Sequence determinants of a minibinder's predicted interface with a DUF600 family protein

The target is a DUF600 family protein from Micromonospora, or possibly one domain of it: MRGAVVPDGRDSDIITRIGQILLSVLPDNAETIIANGETDVDYANASLELRGPDGKAFYFSWDDNPDEAVDEITDLLIDLRQVMIDDGGDPWYGFTMAVQRDGAFEVDFSYEPPAD

The starting design is a minibinder of 76 residues: MAEEVERRARRQLRRQGIELVAIRLVEEDEERGVYIFRVLDEDGERYAVRVKVRLGRRGRPISFFIFLEEDEDFPR

Folding the sequences together gives this model.
């Protein structure tokens, strides 16, 4: 049994914040928004995909592009990666988070360094 | 900078299952860190891709990609 003090939910808090941001920009014609990210030391990028009821991917139009949300998500990804490393986790380099309109979500990490 | 941005855009799109046959920079605003590419994928689909590059909270480079479908809203 490791000596756990008060649980530090910082990684969970960061994931929750990313999900809240994604829900805040989810347009009415989509049921799911997906963030795809790449990370490294002090680096992150992200792109967003939308899916409608038919499951096909589509994207934000130029006029509706949520630039500020993506900025915040990339900052949060850098923080999340560092928090998980500080907690003893392996570094990860890929991030995928799908959020449904009702708030249900899935998060996946990829631990393979980028090959290309 | 534009070459590095292009490489990262190709890699991010490949992670999404999009392989580019051609990519051309059509707008570069280095002061704002905004780069716009017109791309052609292996399926013959045309897109515009906007990349915004910025420094993070500690002054280190951070980038993000916004993937847009091709339509009349493309920058000139």
């Amino acid at each position: 049994m490791r000596g756990a003090v008060v649980p530090d939910g910082r990684d969970s808090d960061i994931i929750t914040r990313i999900g809240q941001i994604l829900l805040s920009v989810l347009p009415d014609n989509a049921e799911t928004i997906i963030a795809n990210g790449e990370t490294d030391v002090d680096y992150a990028n992200a792109s967003l995909e939308l899916r409608g009821p038919d499951g096909k991917a589509f994207y934000f139009s130029w006029d509706d592009n949520p630039d500020e949300a993506v900025d915040e998500i990339t900052d949060l990804l850098i923080d999340l990666r560092q928090v998980m490393i500080d907690d003893g986790g392996d570094p990860w380099y890929g991030f995928t988070m799908a959020v449904q309109r009702d708030g249900a979500f899935e998060v996946d990490f990829s631990y393979e360094p980028p090959a290309d | 900078m534009a070459e590095e941005v292009e490489r990262r855009a190709r890699r991010q799109l490949r992670r999404q299952g999009i392989e580019l046959v051609a990519i051309r920079l059509v707008e570069e605003d280095e002061e704002r860190g905004v780069y716009i590419f017109r791309v052609l994928d292996e399926d013959g689909e045309r897109y515009a891709v906007r990349v915004k590059v910025r420094l993070g909270r500690r002054g280190r480079p951070i980038s993000f990609f916004i993937f847009l479908e091709e339509d009349e809203d493309f920058p000139r």

The site comprises an exposed target strand from Tyr43 to Glu49, an aromatic loop bearing Tyr59, Phe60 and Trp62, and an acidic helix bearing Asp67, Asp71 and Asp75. The binder's fourth strand pairs with the exposed strand, its first helix lies across the target's sheet, and its third strand offers basic side chains to the acidic helix. All structures and binding effects described here are computed, and none is measured. Each round edits the best design so far, called the reference.

1. With I36R and F64Y, the binder is predicted to bind about as tightly, and the reference stands. In its second strand, Arg36 rests against target Trp62 as isoleucine did. Binder residue 64 leaves target Val70 for backbone pairing with Ala44 and Ala46, while binder Arg54 loses its salt bridge to target Asp71. Gains and losses may cancel.

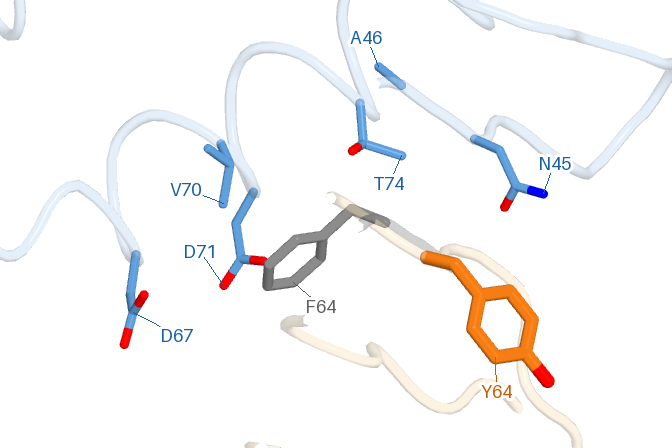
F64Y is shown near target Asn45, Ala46 and Val70, with the old side chain gray, the new one orange and target residues blue. These views use one predicted model apiece and draw its polar contacts as dashes; a bond that most other predictions lack is treated as absent in the text.

2. For E69R, predicted binding goes up. The fourth-strand glutamate only grazes target Tyr59, whereas arginine lies along Tyr59 and Ser61 and hydrogen-bonds to the Tyr59 backbone, with its own main chain bonding to target Phe60 and Trp62. A long, positive side chain plausibly suits this loop on an acidic protein. The edit is carried forward.

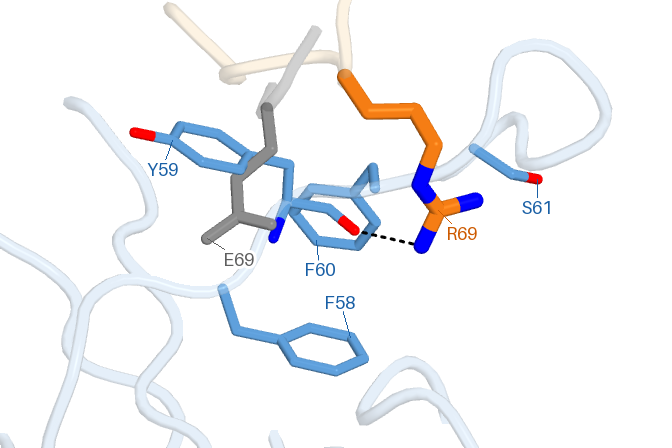
E69R is shown beside target Tyr59, Phe60 and Ser61, with the old binder laid onto the new pose.

3. In the modelled complex, F67V is an affinity-reducing change, and it is discarded. Binder Phe67 spans target Ser47, Leu48, Glu49 and Tyr59 and pairs with the backbone of Phe60. Valine scarcely reaches Tyr59 and Phe60, so it seems too short to bridge strand and loop in this pose.

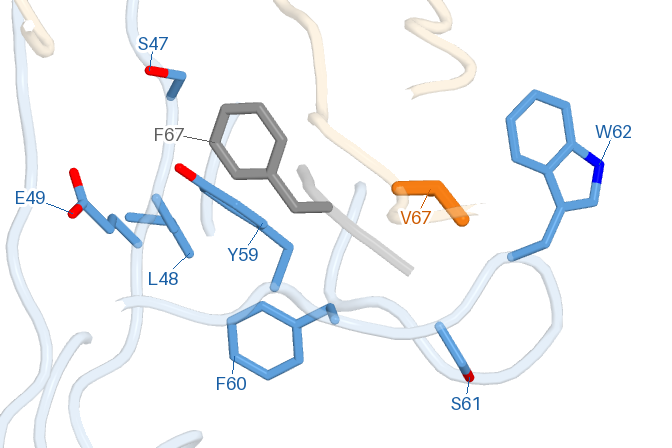
F67V is shown with target Ser47, Leu48, Glu49 and Tyr59.

4. Taken together, Q12H and I62T are predicted to favor binding, and both enter the reference. In the binder's helix, His12 keeps the hydrogen bond to target Ser47, trades one to Asn36 for one to Glu38, and covers Ala46. In its fourth strand, Thr62 gives up isoleucine's contacts with target Ala44, Thr74 and Ile78. A ring that both covers the sheet and bonds to it may outweigh that loss, but neither edit is tested alone.

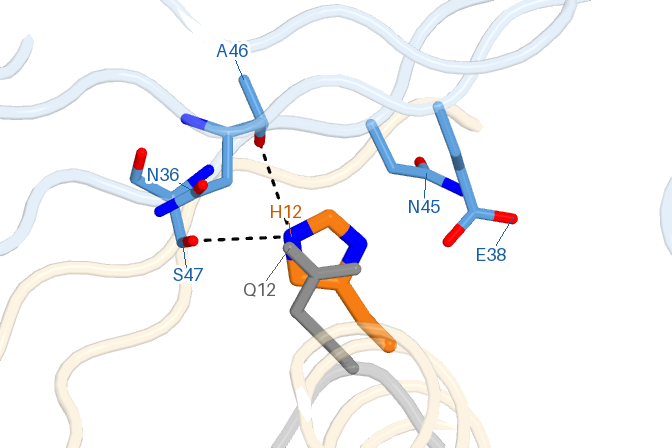
Q12H is shown with target Asn36, Glu38, Ala46 and Ser47.

5. The complex formed with the binder bearing F67I is expected to be looser than with the reference, which is retained. Isoleucine touches target Tyr59 but loses Ser47, Leu48, Glu49 and the backbone pairing with Phe60. As with valine, a branched aliphatic group apparently cannot replace the ring in this arrangement.

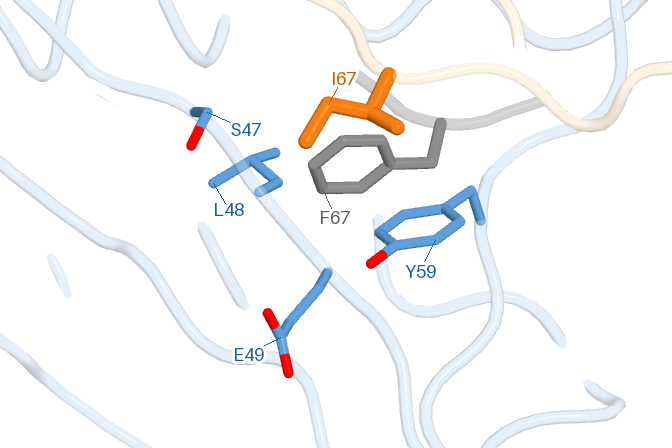
F67I is shown with target Ser47, Leu48, Glu49 and Tyr59.

6. With L68I and E72P, the binder is predicted to bind less tightly, and neither is kept. The pose shifts, and binder residue 68 moves from target Phe60 and Trp62 to Tyr59. Binder loop residue 72 has no lasting contact in either form. Lost aromatic contacts or a stiffened loop could be responsible.

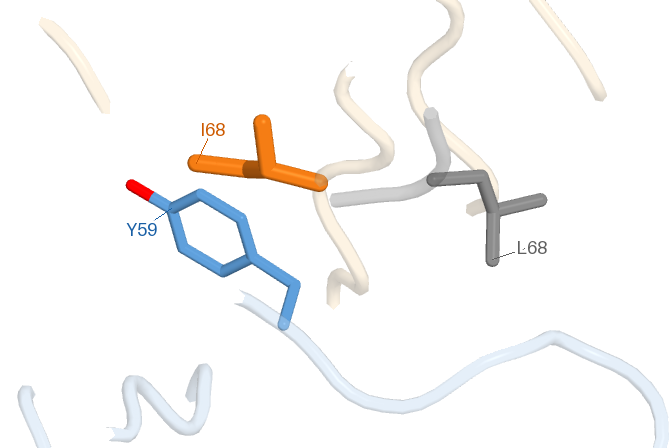
L68I is shown beside target Tyr59, with the old binder laid onto the new pose.

7. For H12S, T62L and F64Y, predicted binding goes down sharply, and the set is dropped. Binder Ser12 only brushes the target, forfeiting histidine's bonds to Glu38 and Ser47. Binder Leu62 gains target Tyr43, Ala44 and Ile78, and binder Tyr64 adds target Asp67 to its contact with Val70. The helix may have lost an anchor, although the three effects cannot be separated.

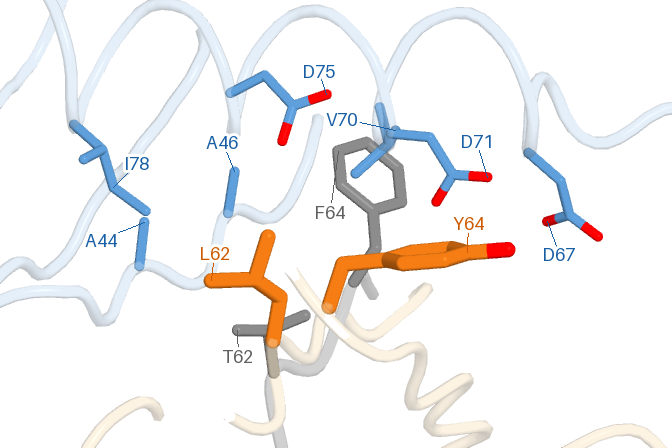
F64Y and T62L are shown with target Ala44, Asp67, Val70 and Ile78.

8. In the modelled complex, the H12Q, S63D and R69P variant is strongly affinity-reducing and is rejected. Binder Gln12 still bonds to target Ser47, and binder Asp63 gains a hydrogen bond to target Tyr43, but binder Pro69 loses all steady contact with the aromatic loop. Proline has neither arginine's reach nor a backbone amide hydrogen, making it a plausible, unisolated cause.

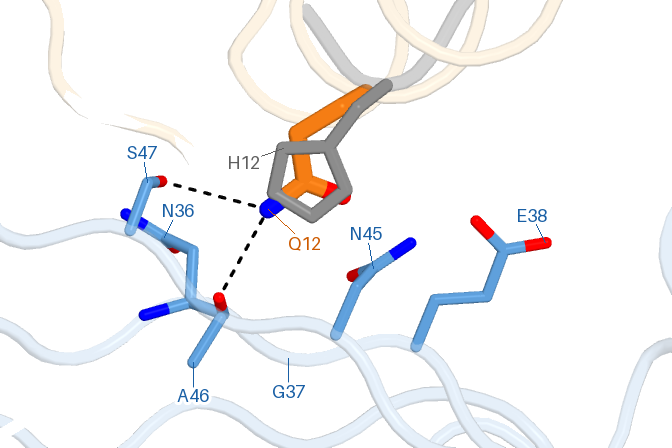
H12Q is shown with target Asn36, Glu38 and Ser47.

9. Taken together, F65S, F67I and L68I are predicted to favor binding, and all are carried forward. The pose shifts. Binder residue 65 leaves its backbone pairing with target Ala46 and Leu48 to sit against Val70 and hydrogen-bond to Asp71. Binder Ile67 likewise turns to target Pro66, Asp67 and Val70, while binder Ile68 moves from target Phe60 and Trp62 to Tyr59. Since F67I loses alone and L68I loses alongside E72P, their value probably depends on this resetting of the strand, which the small serine may permit.

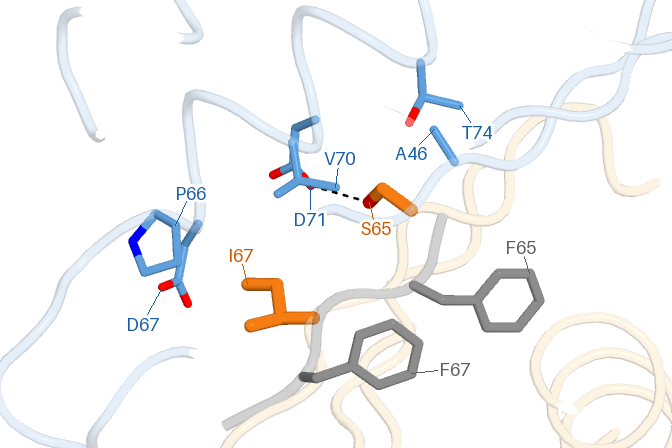
F67I and F65S are shown with target Pro66, Asp67, Val70 and Asp71, with the old binder laid onto the new pose.

10. The complex formed with the binder bearing H12I and R69N is expected to be looser, so the reference stands. Binder Ile12 touches target Asn45 but cannot reproduce histidine's hydrogen bonds to Asn45 and Ser47. Binder Asn69 bonds to target Phe60 and Asn65 but lacks the salt bridge to Asp67. Either polar loss could matter.

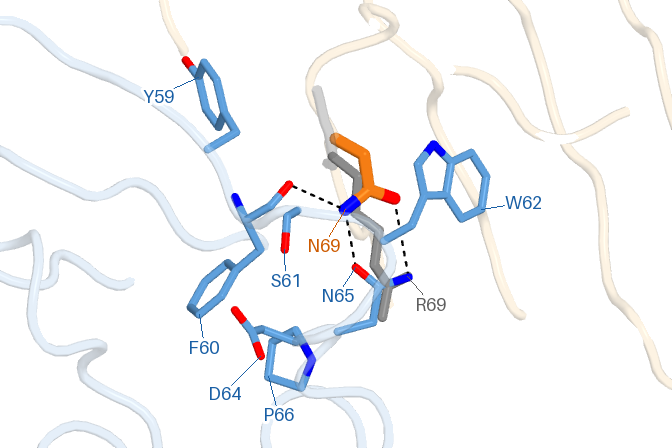
R69N is shown with target Phe60, Ser61, Trp62 and Asn65.

11. With Q16H and E70P, the binder is predicted to bind about as tightly, and the pair is not adopted. In the binder's helix, His16 stays against target Asn36 but lacks glutamine's hydrogen bonds to Ser47 and Glu49. In its fourth strand, Pro70 keeps a backbone bond to target Trp62 while releasing Tyr59 and Phe60.

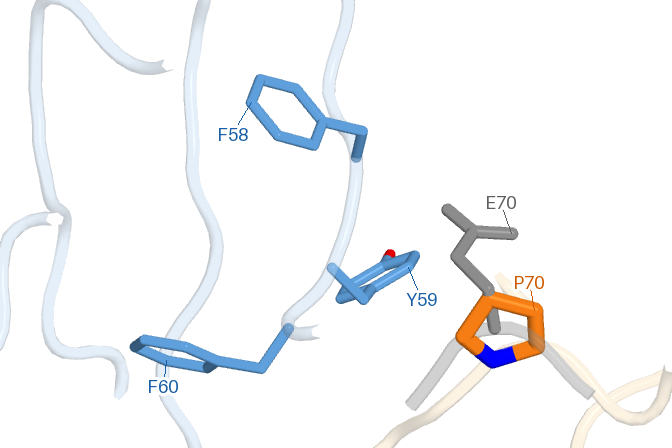
E70P is shown with target Phe58, Tyr59 and Phe60.

12. For E70P alone, predicted binding goes up, and the edit joins the reference. Proline again sheds the contacts with target Tyr59 and Phe60, so local contacts do not explain the gain. It may restrain the strand's end or usefully remove a negative charge; elsewhere, binder Lys52 gains a salt bridge to target Asp67. Comparison with round 11 implies that Q16H cancels the benefit.

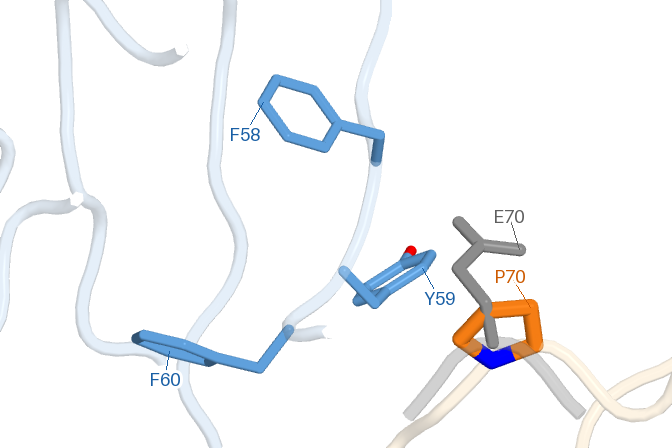
E70P is shown beside target Phe58, Tyr59 and Phe60.

13. In the modelled complex, P61I is a strongly affinity-reducing change and is discarded. Both side chains merely skim target Tyr43, which leaves the size of the effect unexplained. Binder Arg8 loses close contact with target Tyr43, as does binder Arg11 with target Glu38 and Pro114, suggesting that this fourth-strand proline helps to position the helix indirectly.

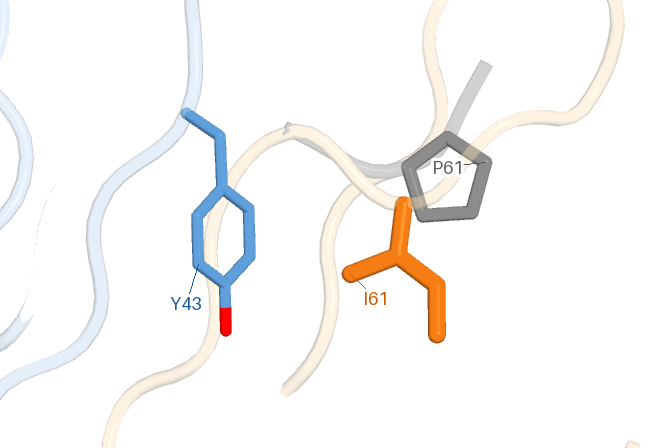
P61I is shown beside target Tyr43.

14. Taken together, A48K, I67V and R69N are predicted to disfavor binding, and none is kept. Binder residue 48, in the third strand, loses target Trp62, and binder Val67 slips from target Pro66 and Asp67 to Asn65. Binder Asn69 exchanges bonds to the target backbone at Ser61 and Asp64 for others to Phe60 and Asn65. R69N again accompanies a loss without being isolated.

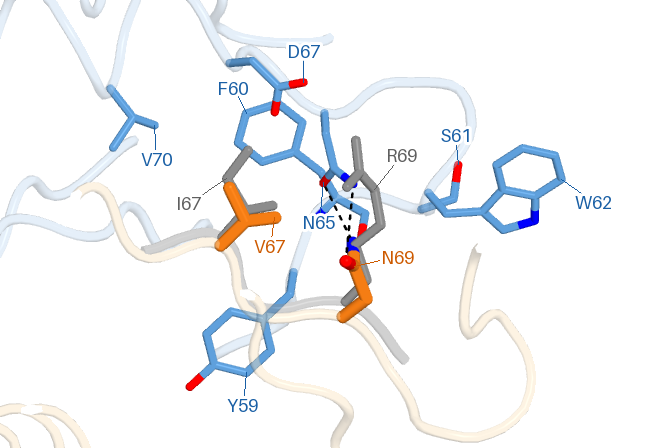
R69N and I67V are shown with target Phe60, Trp62, Asn65 and Asp67.

15. The complex formed with the binder bearing D41S is expected to be about as tight as with the reference, which stays. Neither aspartate nor serine at this second-strand position makes lasting contact with the target, so the charge removed is probably too distant to matter.

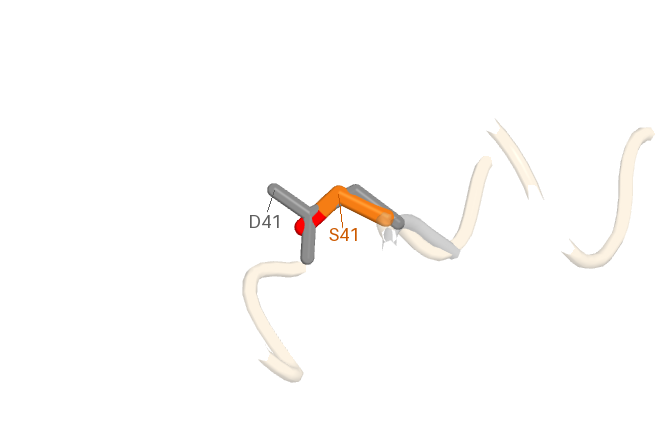
D41S is shown, with no target residue close enough to be drawn.

16. With R50I, the binder is predicted to bind about as tightly, and the edit is left aside. This third-strand position trades a salt bridge with target Asp67 for nonpolar contact with Trp62. Binder Lys52 also loses Asp67, but binder Arg69 takes it up, which suggests some redundancy among the basic residues.

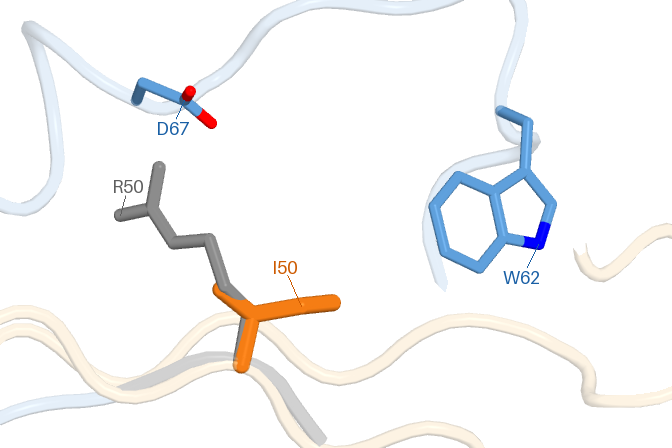
R50I is shown with target Trp62 and Asp67.

17. For R8W, predicted binding goes down, and arginine is retained. Tryptophan preserves a hydrogen bond to target Tyr43 but leans on Asn45 instead. Nearby in the helix, binder Arg11 loses its salt bridge to target Glu38 and its contact with Pro114, so the bulky ring may disturb how the helix sits.

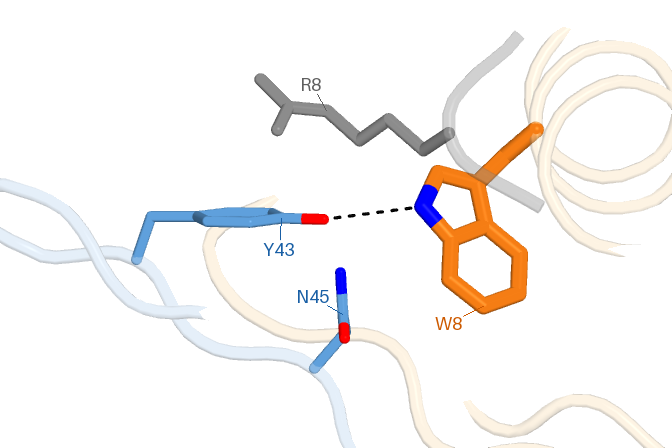
R8W is shown with target Tyr43 and Asn45.

18. In the modelled complex, V21A is a roughly affinity-neutral change, and the reference stands. This position in the binder's first strand has no persistent target contact before or after, consistent with its tolerance of a smaller side chain.

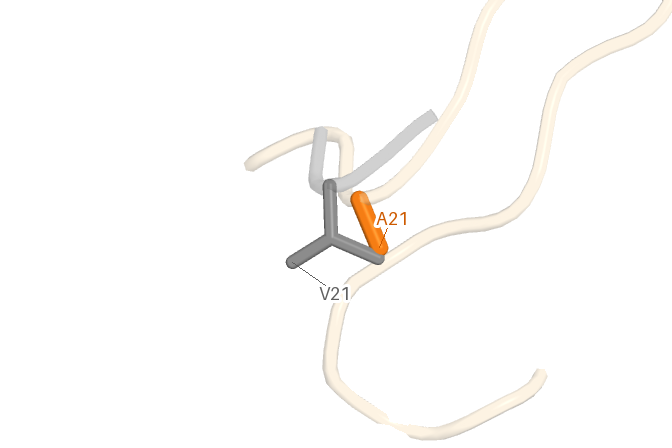
V21A is shown, with no target residue near enough to be drawn.

19. Taken together, F64Y, P70W and D73W are predicted to disfavor binding strongly, and all are rejected. Binder Tyr64 keeps phenylalanine's contacts from target Tyr43 to Ala46. Binder Trp70 adds contacts with target Phe58, Tyr59 and Phe60, and binder loop residue 73, previously free, just reaches target Trp62. These contacts do not explain the decline, although the binder's helix loses contacts with target Asn36, Glu38 and Pro114, which may contribute.

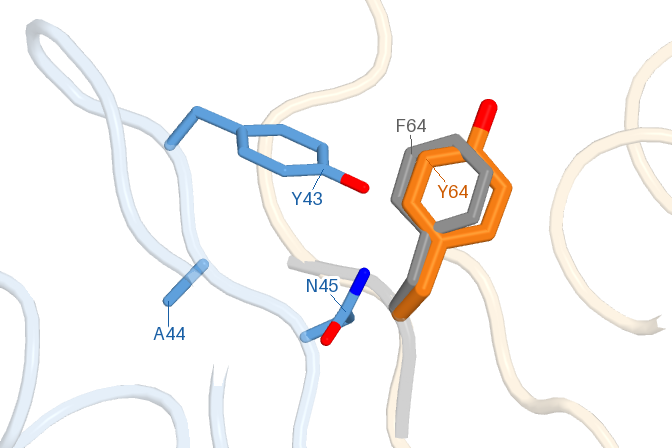
F64Y is shown with target Tyr43, Ala44 and Asn45.

The best design is the reference established in round 12: MAEEVERRARRHLRRQGIELVAIRLVEEDEERGVYIFRVLDEDGERYAVRVKVRLGRRGRPTSFSIIIRPDEDFPR

It carries Q12H, I62T, F65S, F67I, L68I, E69R and E70P. Its predicted binding is far better than that of the starting design, and its interface is modelled with confidence.

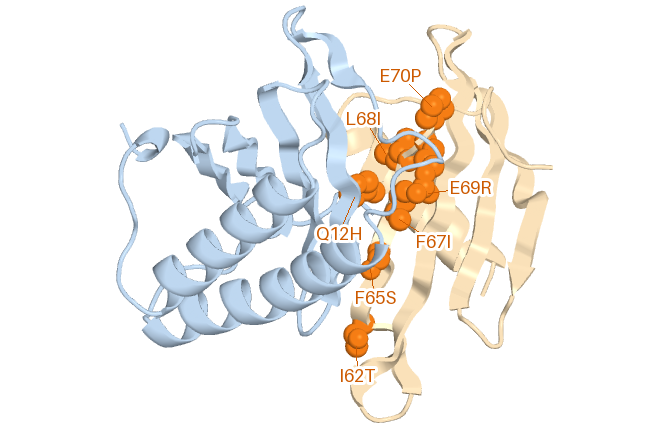
The whole final complex is shown with the target pale blue, the binder pale orange and the side chains that differ from the start as orange spheres.

The predictions favor a binder that extends the target's sheet, here through backbone pairing of binder Thr62, Phe64 and Ile66 with target Ala44 and Ala46. Along that binder strand, they favor a small polar residue at 65 and isoleucine at 67 facing the acidic helix, with isoleucine at 68 against target Tyr59. These are best treated as a set, since the earlier pose prefers phenylalanine at 67. At the target's aromatic loop, binder Arg69 and Pro70 have the clearest support, each from a single edit.

In the binder's helix, the predictions favor hydrogen-bonding side chains, His12 and Gln16, over target Ser47, with binder Arg8 and Arg11 reaching target Tyr43 and Glu38. Basic residues at binder positions 50, 52 and 54 complement the target's aspartates, although 50 tolerates isoleucine. The predictions argue against isoleucine in place of binder Pro61, tryptophan at 8 and histidine at 16. Less certainly, because the edits come in groups, they argue against replacing binder His12 or Arg69, or adding aromatic bulk simply to enlarge the interface.